Researcher: The target is a WYL domain-containing protein from Eubacteriales: MISSEIIKVLSDAIKLRKSVVLKYDRPGDNAKGERIGYPHALYVHTSTNNILFDLFQIQGDSSKPLVAGGDWRQFDVKYVTSIWIKGDIFNVQNGYN

The starting nanobody, numbered sequentially along its chain, is: QVQLVETGGGLVQAGGSLRLSCAASGNISSIYNMGWFRQAPGKQRELVAAINRNGLTYYADSVKGRFTISRDNTKGSVYLQMNSLKPEDTAVYYCAASLSKSYLDEYDYWGRGTQVTVSS

The predicted pose of the binder on its target:
Amino acid sequence: MISSEIIKVLSDAIKLRKSVVLKYDRPGDNAKGERIGYPHALYVHTSTNNILFDLFQIQGDSSKPLVAGGDWRQFDVKYVTSIWIKGDIFNVQNGYN
Amino acid sequence: QVQLVETGGGLVQAGGSLRLSCAASGNISSIYNMGWFRQAPGKQRELVAAINRNGLTYYADSVKGRFTISRDNTKGSVYLQMNSLKPEDTAVYYCAASLSKSYLDEYDYWGRGTQVTVSS
């Protein structure tokens, strides 16, 4: 997938409050399997111009084990190799900005 | 408008293979995602596999490594190669098409279905 397609999927999932399934392949990471979670924000990092997103990850591969119920993860769009809207509706996590 | 017609269903022994085909007609240039769903008697319809216009695929865990989805955008066709079939794969299989990008849960058009029966 190209980055513009990934950004559109993330934007839609955040707007619709729908879960996603994605793969993330950052050099040096061993966790290249599927990840499932709730995307909350998509933004540009002001010092690098990288496009990032915040995911509350509830299932799937991770270089550090997830705690029960899920963990926050920040991802760079350029290392996302695939993403689909999976469709489970979620509530925004309390206190998230 | 889009119309979808499934073919290739039938009776097969466990461990066997079957290839389903879905032909789309009408405004096929508007289709982004295509997929296969299945429904066994008394069960909810479930997603089996999906493929978008660019060839990105998704598979349900129950079929990974056994089923392969493929697509011909020019013909408006989608295919499901089903290998190592099990009795639990017995269901009516539905072809579906979506005008929306990368959604696994939204399909605008549905076929009438084709029966797949896997005997032990």

Modeller: Every structure and binding effect here comes from computation, with none measured by experiment.

Researcher: The first step changes leucine 104 to proline, in the binder's CDR3. What happens?

Modeller: Predicted binding is reduced. Proline restricts the backbone and removes an amide hydrogen, but neither this variant nor the starting design has a reliable placement on the target, so contacts cannot explain the loss. The starting design remains the parent sequence.

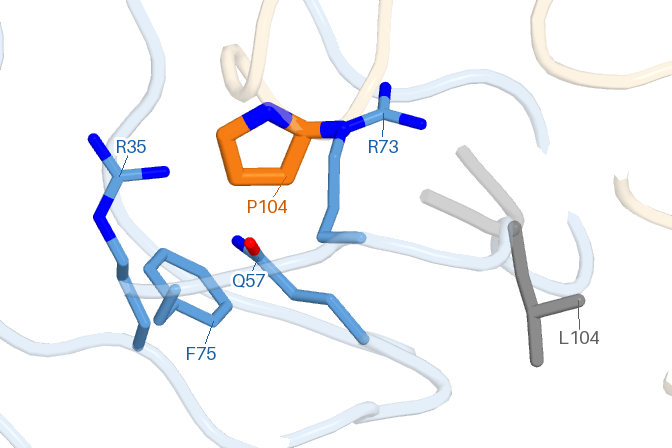
Leucine 104 (gray, overlaid on the new pose) to proline (orange), with target Arg35, Gln57, Arg73 and Phe75 in blue. Each close-up shows one of several predicted models, with close polar atoms joined by dashes; a bond that most other predictions lack is treated as absent in the text.

Researcher: And leucine 104 to valine?

Modeller: Computed binding goes down again. Valine is still hydrophobic, though shorter and branched nearer the backbone. The binding mode stays uncertain, leaving the cause open, and Leu104 is kept.

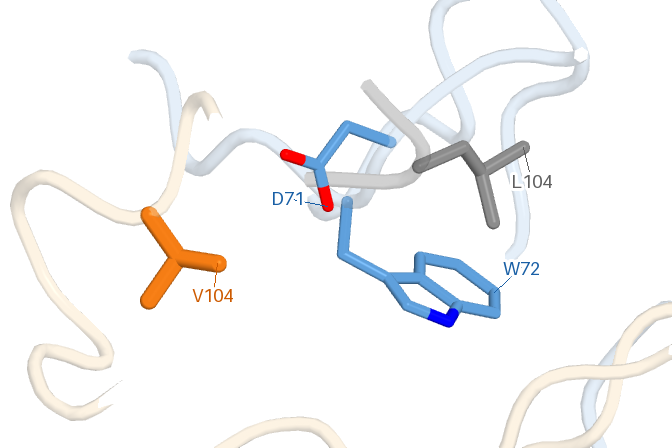
Leucine 104 to valine, overlaid in the new pose beside target Asp71 and Trp72.

Researcher: What about asparagine 54 to glycine, in CDR2?

Modeller: Predicted binding is improved, and Gly54 enters the parent sequence. The binder now settles into a defined position, although Gly54 itself makes no lasting contact with the target. The benefit may be indirect: glycine allows backbone angles that could help its CDR2 neighbours reach the surface.

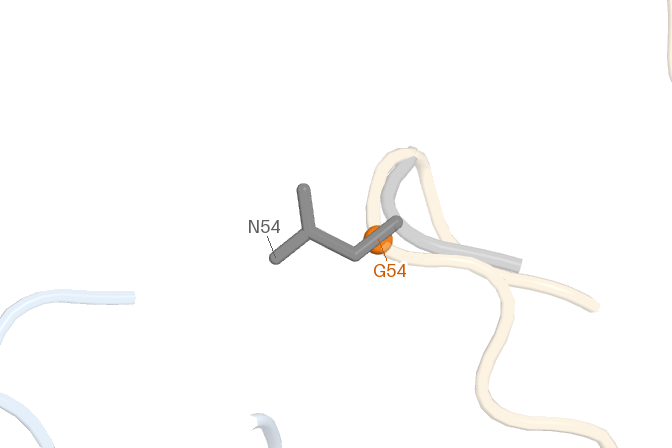
Asparagine 54 to glycine, overlaid in the new pose, with no target residue near enough to draw.

Researcher: Next come alanine 50 to glutamine in CDR2 and tyrosine 103 to isoleucine in CDR3.

Modeller: That is a large predicted loss, and both are dropped. In the parent sequence, Ala50 rests against target Trp84 and Tyr103 against target Ile85, whereas the variant cannot be placed reliably. Glutamine may crowd the tryptophan, or isoleucine may lack the ring's reach, but their effects cannot be separated.

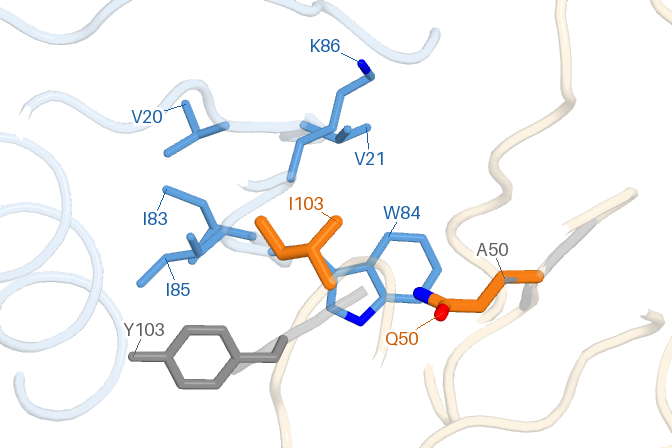
Alanine 50 to glutamine and tyrosine 103 to isoleucine, overlaid on the earlier pose near target Trp84 and Ile85.

Researcher: How does leucine 56 to asparagine, in CDR2, fare?

Modeller: Predicted affinity decreases, so Leu56 stays. It lies across target Val21, Leu22, Lys23, Glu34, Ser82, Ile83 and Trp84. With asparagine no convincing arrangement emerges, which suggests that in this sequence a polar amide cannot make up for the leucine's broad packing.

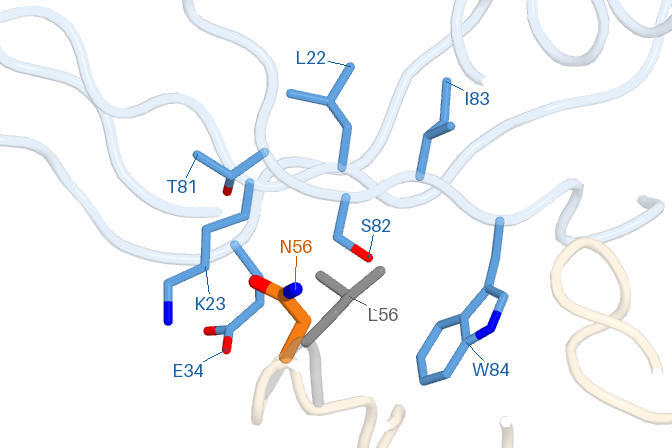
Leucine 56 to asparagine, overlaid on the earlier pose near target Lys23, Glu34, Ser82 and Trp84.

Researcher: What of serine 102 to isoleucine with aspartate 105 to glutamate, both in CDR3?

Modeller: Computed binding goes up, and both are carried forward. Ile102 keeps the serine's backbone-to-backbone hydrogen bond with target Ile85 and adds packing against target Val9 and Ile85. Binder residue 105 only grazes target Lys86, before and after. The added hydrophobic contact is a plausible explanation, though neither substitution is seen alone.

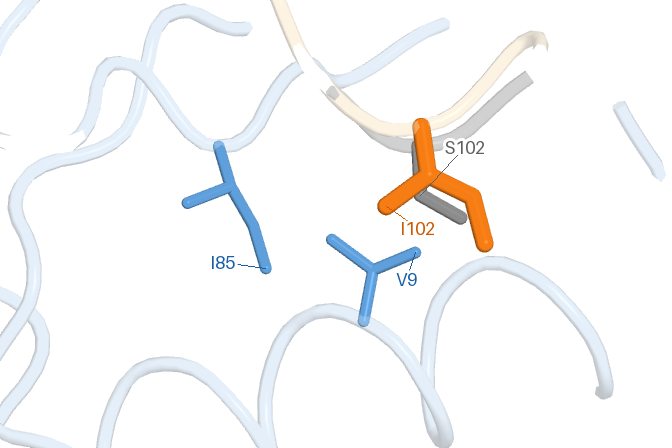
Serine 102 to isoleucine, with target Val9 and Ile85.

Researcher: Now leucine 56 to isoleucine and tyrosine 58 to leucine, in CDR2.

Modeller: This is a much poorer predicted binder, and the parent sequence stands. Leu56 covers its broad patch, and Tyr58 leans on target Ile36, Trp84 and Lys86, but the variant has no dependable binding mode. Both replacements are hydrophobic, so shape probably matters at one or both positions.

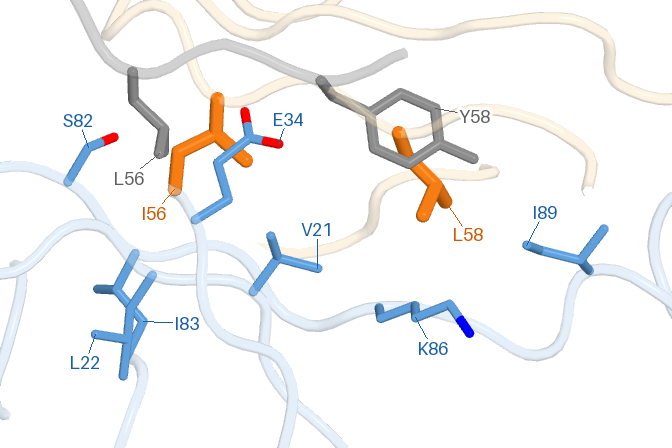
Leucine 56 to isoleucine and tyrosine 58 to leucine, with target Val21, Glu34, Ser82 and Lys86.

Researcher: What does lysine 101 to leucine do in CDR3?

Modeller: Predicted affinity decreases sharply, and the substitution is not adopted at this step. Lys101 forms a salt bridge with target Glu5, which uncharged leucine cannot make, and the binder's placement becomes uncertain. That charge pair appears to help hold the present arrangement.

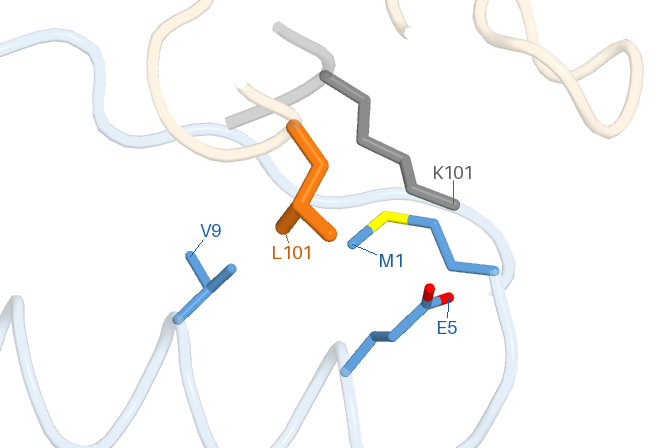
Lysine 101 to leucine, with target Met1, Glu5 and Val9.

Researcher: And leucine 56 to asparagine again, now that the binder has Ile102 and Glu105?

Modeller: Predicted binding is reduced, so the parent sequence is retained. The binder shifts, and of the leucine's partners Asn56 keeps only target Ser82. Binder Thr57 gains a backbone hydrogen bond to target Lys23, and binder Tyr58 meets target Val21 and Glu34. However, target Trp84 loses its hydrogen bond and packing with binder Asn33, along with its contact with binder Ala50. Those losses seem to outweigh the gains.

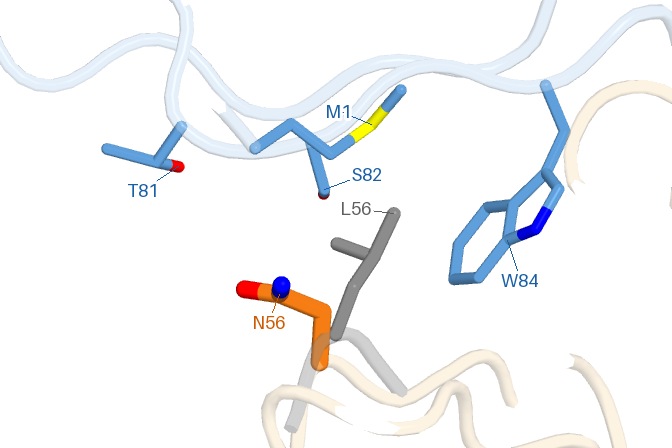
Leucine 56 to asparagine, overlaid in the new pose with target Met1, Thr81, Ser82 and Trp84.

Researcher: The next step pairs leucine 56 to isoleucine with tyrosine 103 to leucine.

Modeller: Computed binding goes down steeply, and neither is kept. The pair alters both the CDR2 packing around target Ser82 and the CDR3 ring against target Ile85, and no clear docking remains. Either isoleucine's different branching or the missing ring could be responsible.

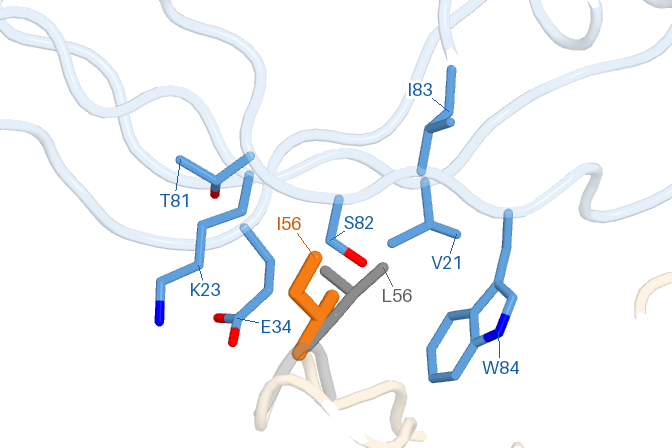
Leucine 56 to isoleucine, overlaid on the earlier pose near target Val21, Lys23, Ser82 and Trp84.

Researcher: What about tyrosine 32 to phenylalanine in CDR1, with alanine 50 to valine?

Modeller: They bring a large predicted loss and are discarded. Tyr32 only brushes target Met1, while Ala50 sits against target Trp84, and the variant's position is unresolved. Valine could be too bulky beside the tryptophan, but the lost tyrosine hydroxyl cannot be ruled out.

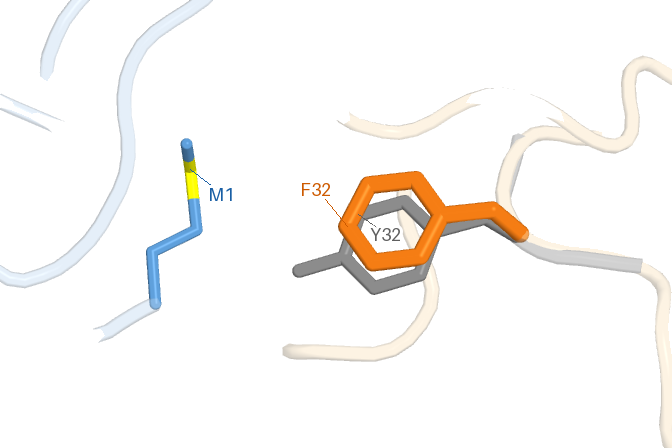
Tyrosine 32 to phenylalanine, overlaid on the earlier pose beside target Met1.

Researcher: And tyrosine 32 to arginine alone?

Modeller: Predicted binding is essentially unchanged, and Tyr32 stays. Its faint contact with target Met1 gives way to an arginine with no consistent partner. Tolerance of such a different side chain suggests that this position contributes little to the interface.

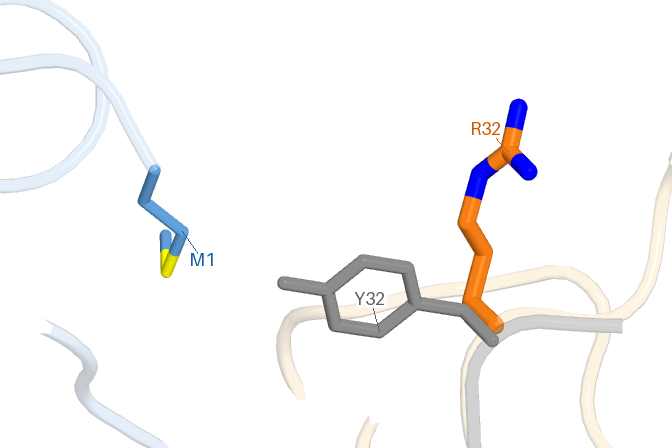
Tyrosine 32 to arginine, with target Met1.

Researcher: What follows from asparagine 52 to leucine, in CDR2?

Modeller: Predicted affinity decreases greatly, so Asn52 is retained. It hydrogen-bonds to target Ser82 and lies against target Trp84. Leucine is similar in size but has no polar group, and the variant finds no trustworthy fit. The amide's bonding or its flat shape may be what suits this spot.

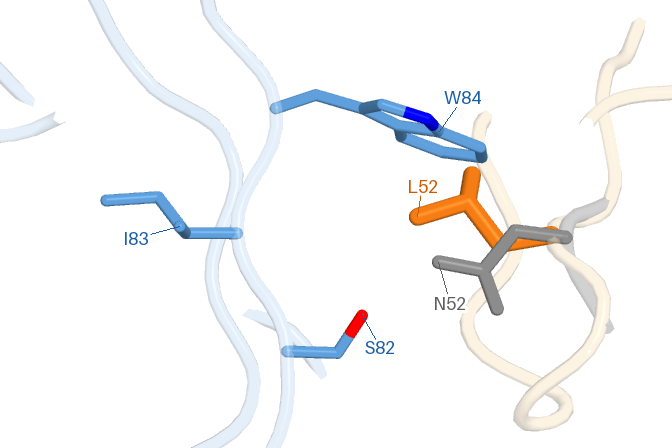
Asparagine 52 to leucine, overlaid on the earlier pose near target Ser82, Ile83 and Trp84.

Researcher: Then leucine 56 to valine with tyrosine 103 to tryptophan?

Modeller: The result is a far poorer predicted binder with no settled orientation, and both are dropped. Valine may be too short to span the patch from target Val21 to Trp84, and tryptophan may be too large where Tyr103 meets target Ile85. Neither can be blamed individually.

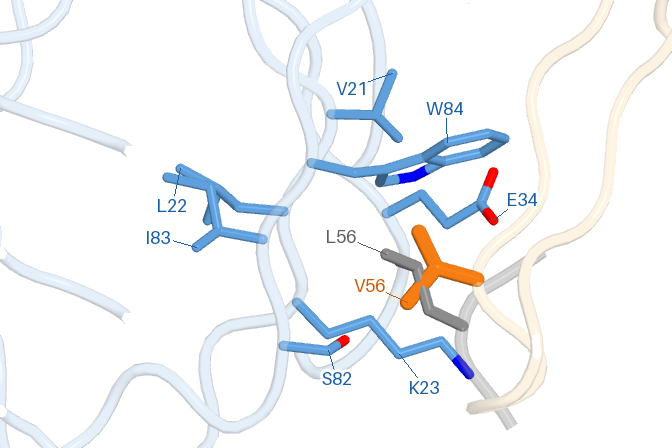
Leucine 56 to valine, with target Val21, Lys23, Glu34, Ser82 and Trp84.

Researcher: What happens when leucine 56 to asparagine and lysine 101 to leucine come together?

Modeller: Predicted binding is improved, and both join the parent sequence, even though each alone is a loss in this same background. The binder shifts. Asn56 trades the leucine's broad packing for a hydrogen bond to the backbone of target Thr81 and contact with target Ser82, while Leu101 packs against target Glu5 in place of the salt bridge.

Binder Thr57 again gains its backbone bond to target Lys23, and binder Tyr58 reaches target Val21 and Glu34. Binder Asn33 and Ala50 stop packing against target Trp84, and binder Asn52 loses its bond to target Ser82, but this time Asn33 is spared the loss of its hydrogen bond. The old pair of residues may suit one arrangement and the new pair another, with a mixture suiting neither.

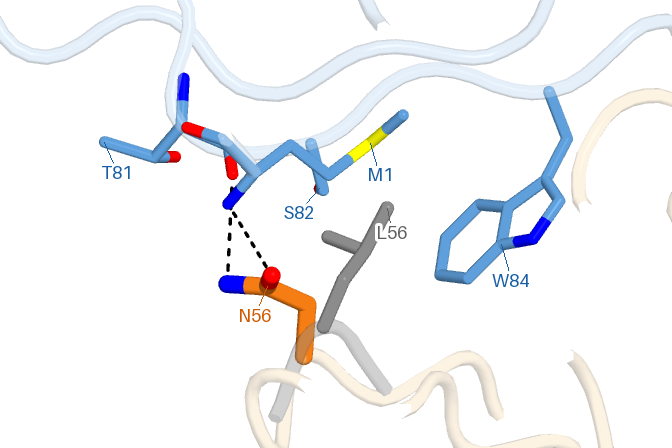
Leucine 56 to asparagine, overlaid in the new pose beside target Met1, Thr81, Ser82 and Trp84.

Researcher: How about tyrosine 58 to tryptophan?

Modeller: That gives a predicted gain, and Trp58 is carried forward. Tyr58 lies against target Val21, Glu34 and Trp84. Tryptophan keeps the packing with Val21 and Trp84 and makes a hydrogen bond to Glu34. An indole probably suits this mixed patch because it offers a broad nonpolar face plus an NH donor for the acidic residue.

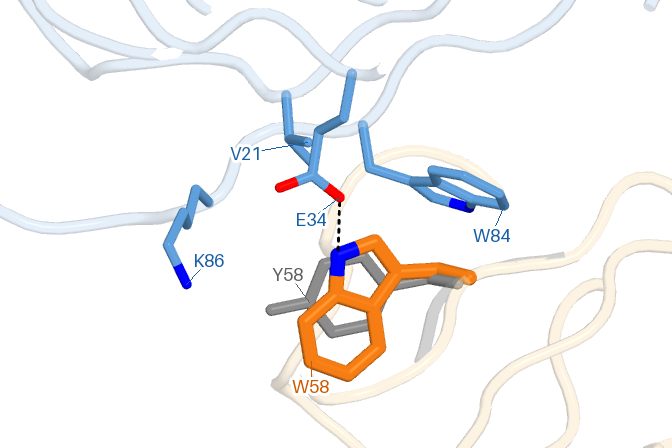
Tyrosine 58 to tryptophan, with target Val21, Glu34, Trp84 and Lys86.

Researcher: Next are threonine 57 to arginine in CDR2 and isoleucine 102 to leucine in CDR3.

Modeller: Computed binding stays about level, and neither is adopted. Arg57 only skims target Lys23 and Trp84, without the threonine's backbone bond to Lys23. Leu102 loses the packing against target Ile85 but keeps the backbone bond to it, as well as contact with target Lys8 and Val9. The lost contacts may be dispensable, or the two substitutions may offset each other.

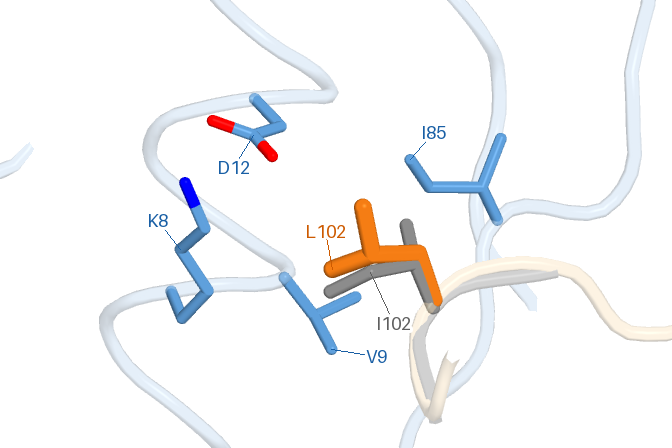
Isoleucine 102 to leucine, with target Lys8, Val9, Asp12 and Ile85.

Researcher: And asparagine 33 to histidine, in CDR1?

Modeller: Predicted binding is greatly reduced, so Asn33 remains. It hydrogen-bonds to target Trp84, and with histidine the binder can no longer be positioned with confidence. Histidine can also form hydrogen bonds, so its bulk or geometry is the likelier problem.

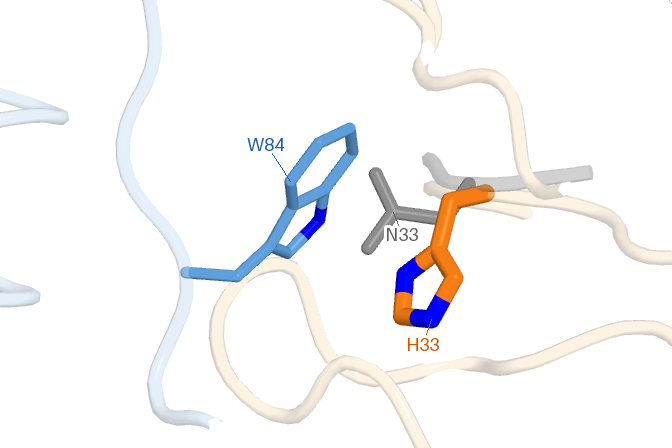
Asparagine 33 to histidine, with target Trp84.

Researcher: Which design comes out best overall?

Modeller: The one carrying Gly54, Asn56, Trp58, Leu101, Ile102 and Glu105. It is a far better predicted binder than the start, with moderate confidence in its modelled interface. Its sequence is: QVQLVETGGGLVQAGGSLRLSCAASGNISSIYNMGWFRQAPGKQRELVAAINRGGNTWYADSVKGRFTISRDNTKGSVYLQMNSLKPEDTAVYYCAASLSLIYLEEYDYWGRGTQVTVSS

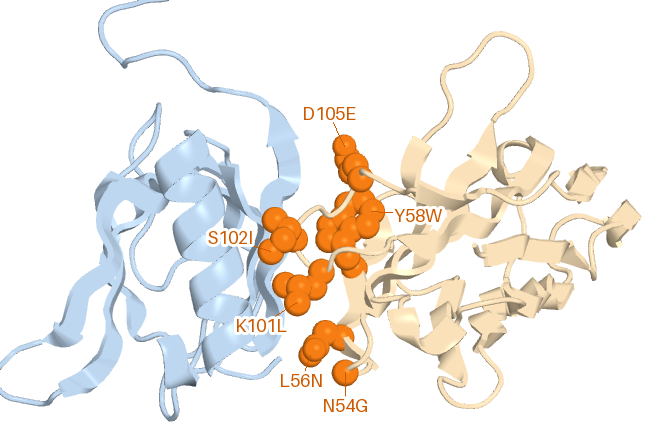
The whole final complex, with the target pale blue, the binder pale orange and side chains that differ from the start as orange spheres.

Researcher: So what does this target want from a binder?

Modeller: The predictions favor a binder built around the target strand carrying Trp84 and Ile85. In CDR3, Ile102 and Leu104 pair their backbones with target Ile85. Their hydrophobic side chains add packing, Ile102 against Lys8 and Val9 of the target helix and Leu104 against target Trp84. Alongside, binder Tyr103 covers target Lys18 and Ile85, and binder Glu105 forms a salt bridge with target Lys86, though their separate contributions are unknown.

Around target Trp84, the predictions favor compact amides at binder positions 33 and 52, and at 58 a large aromatic that can hydrogen-bond to target Glu34. Glycine at 54 helps without a lasting contact. Binder Asn56, which in the final design bonds to the backbones of target Met1 and Thr81, is favored together with Leu101, so those two are best treated as a pair.

They disfavor either half of that pair alone, histidine at 33 and leucine at 52. Every variant that enlarges binder Ala50 or replaces Tyr103 is also a large predicted loss, although each carries a second substitution that may share the blame.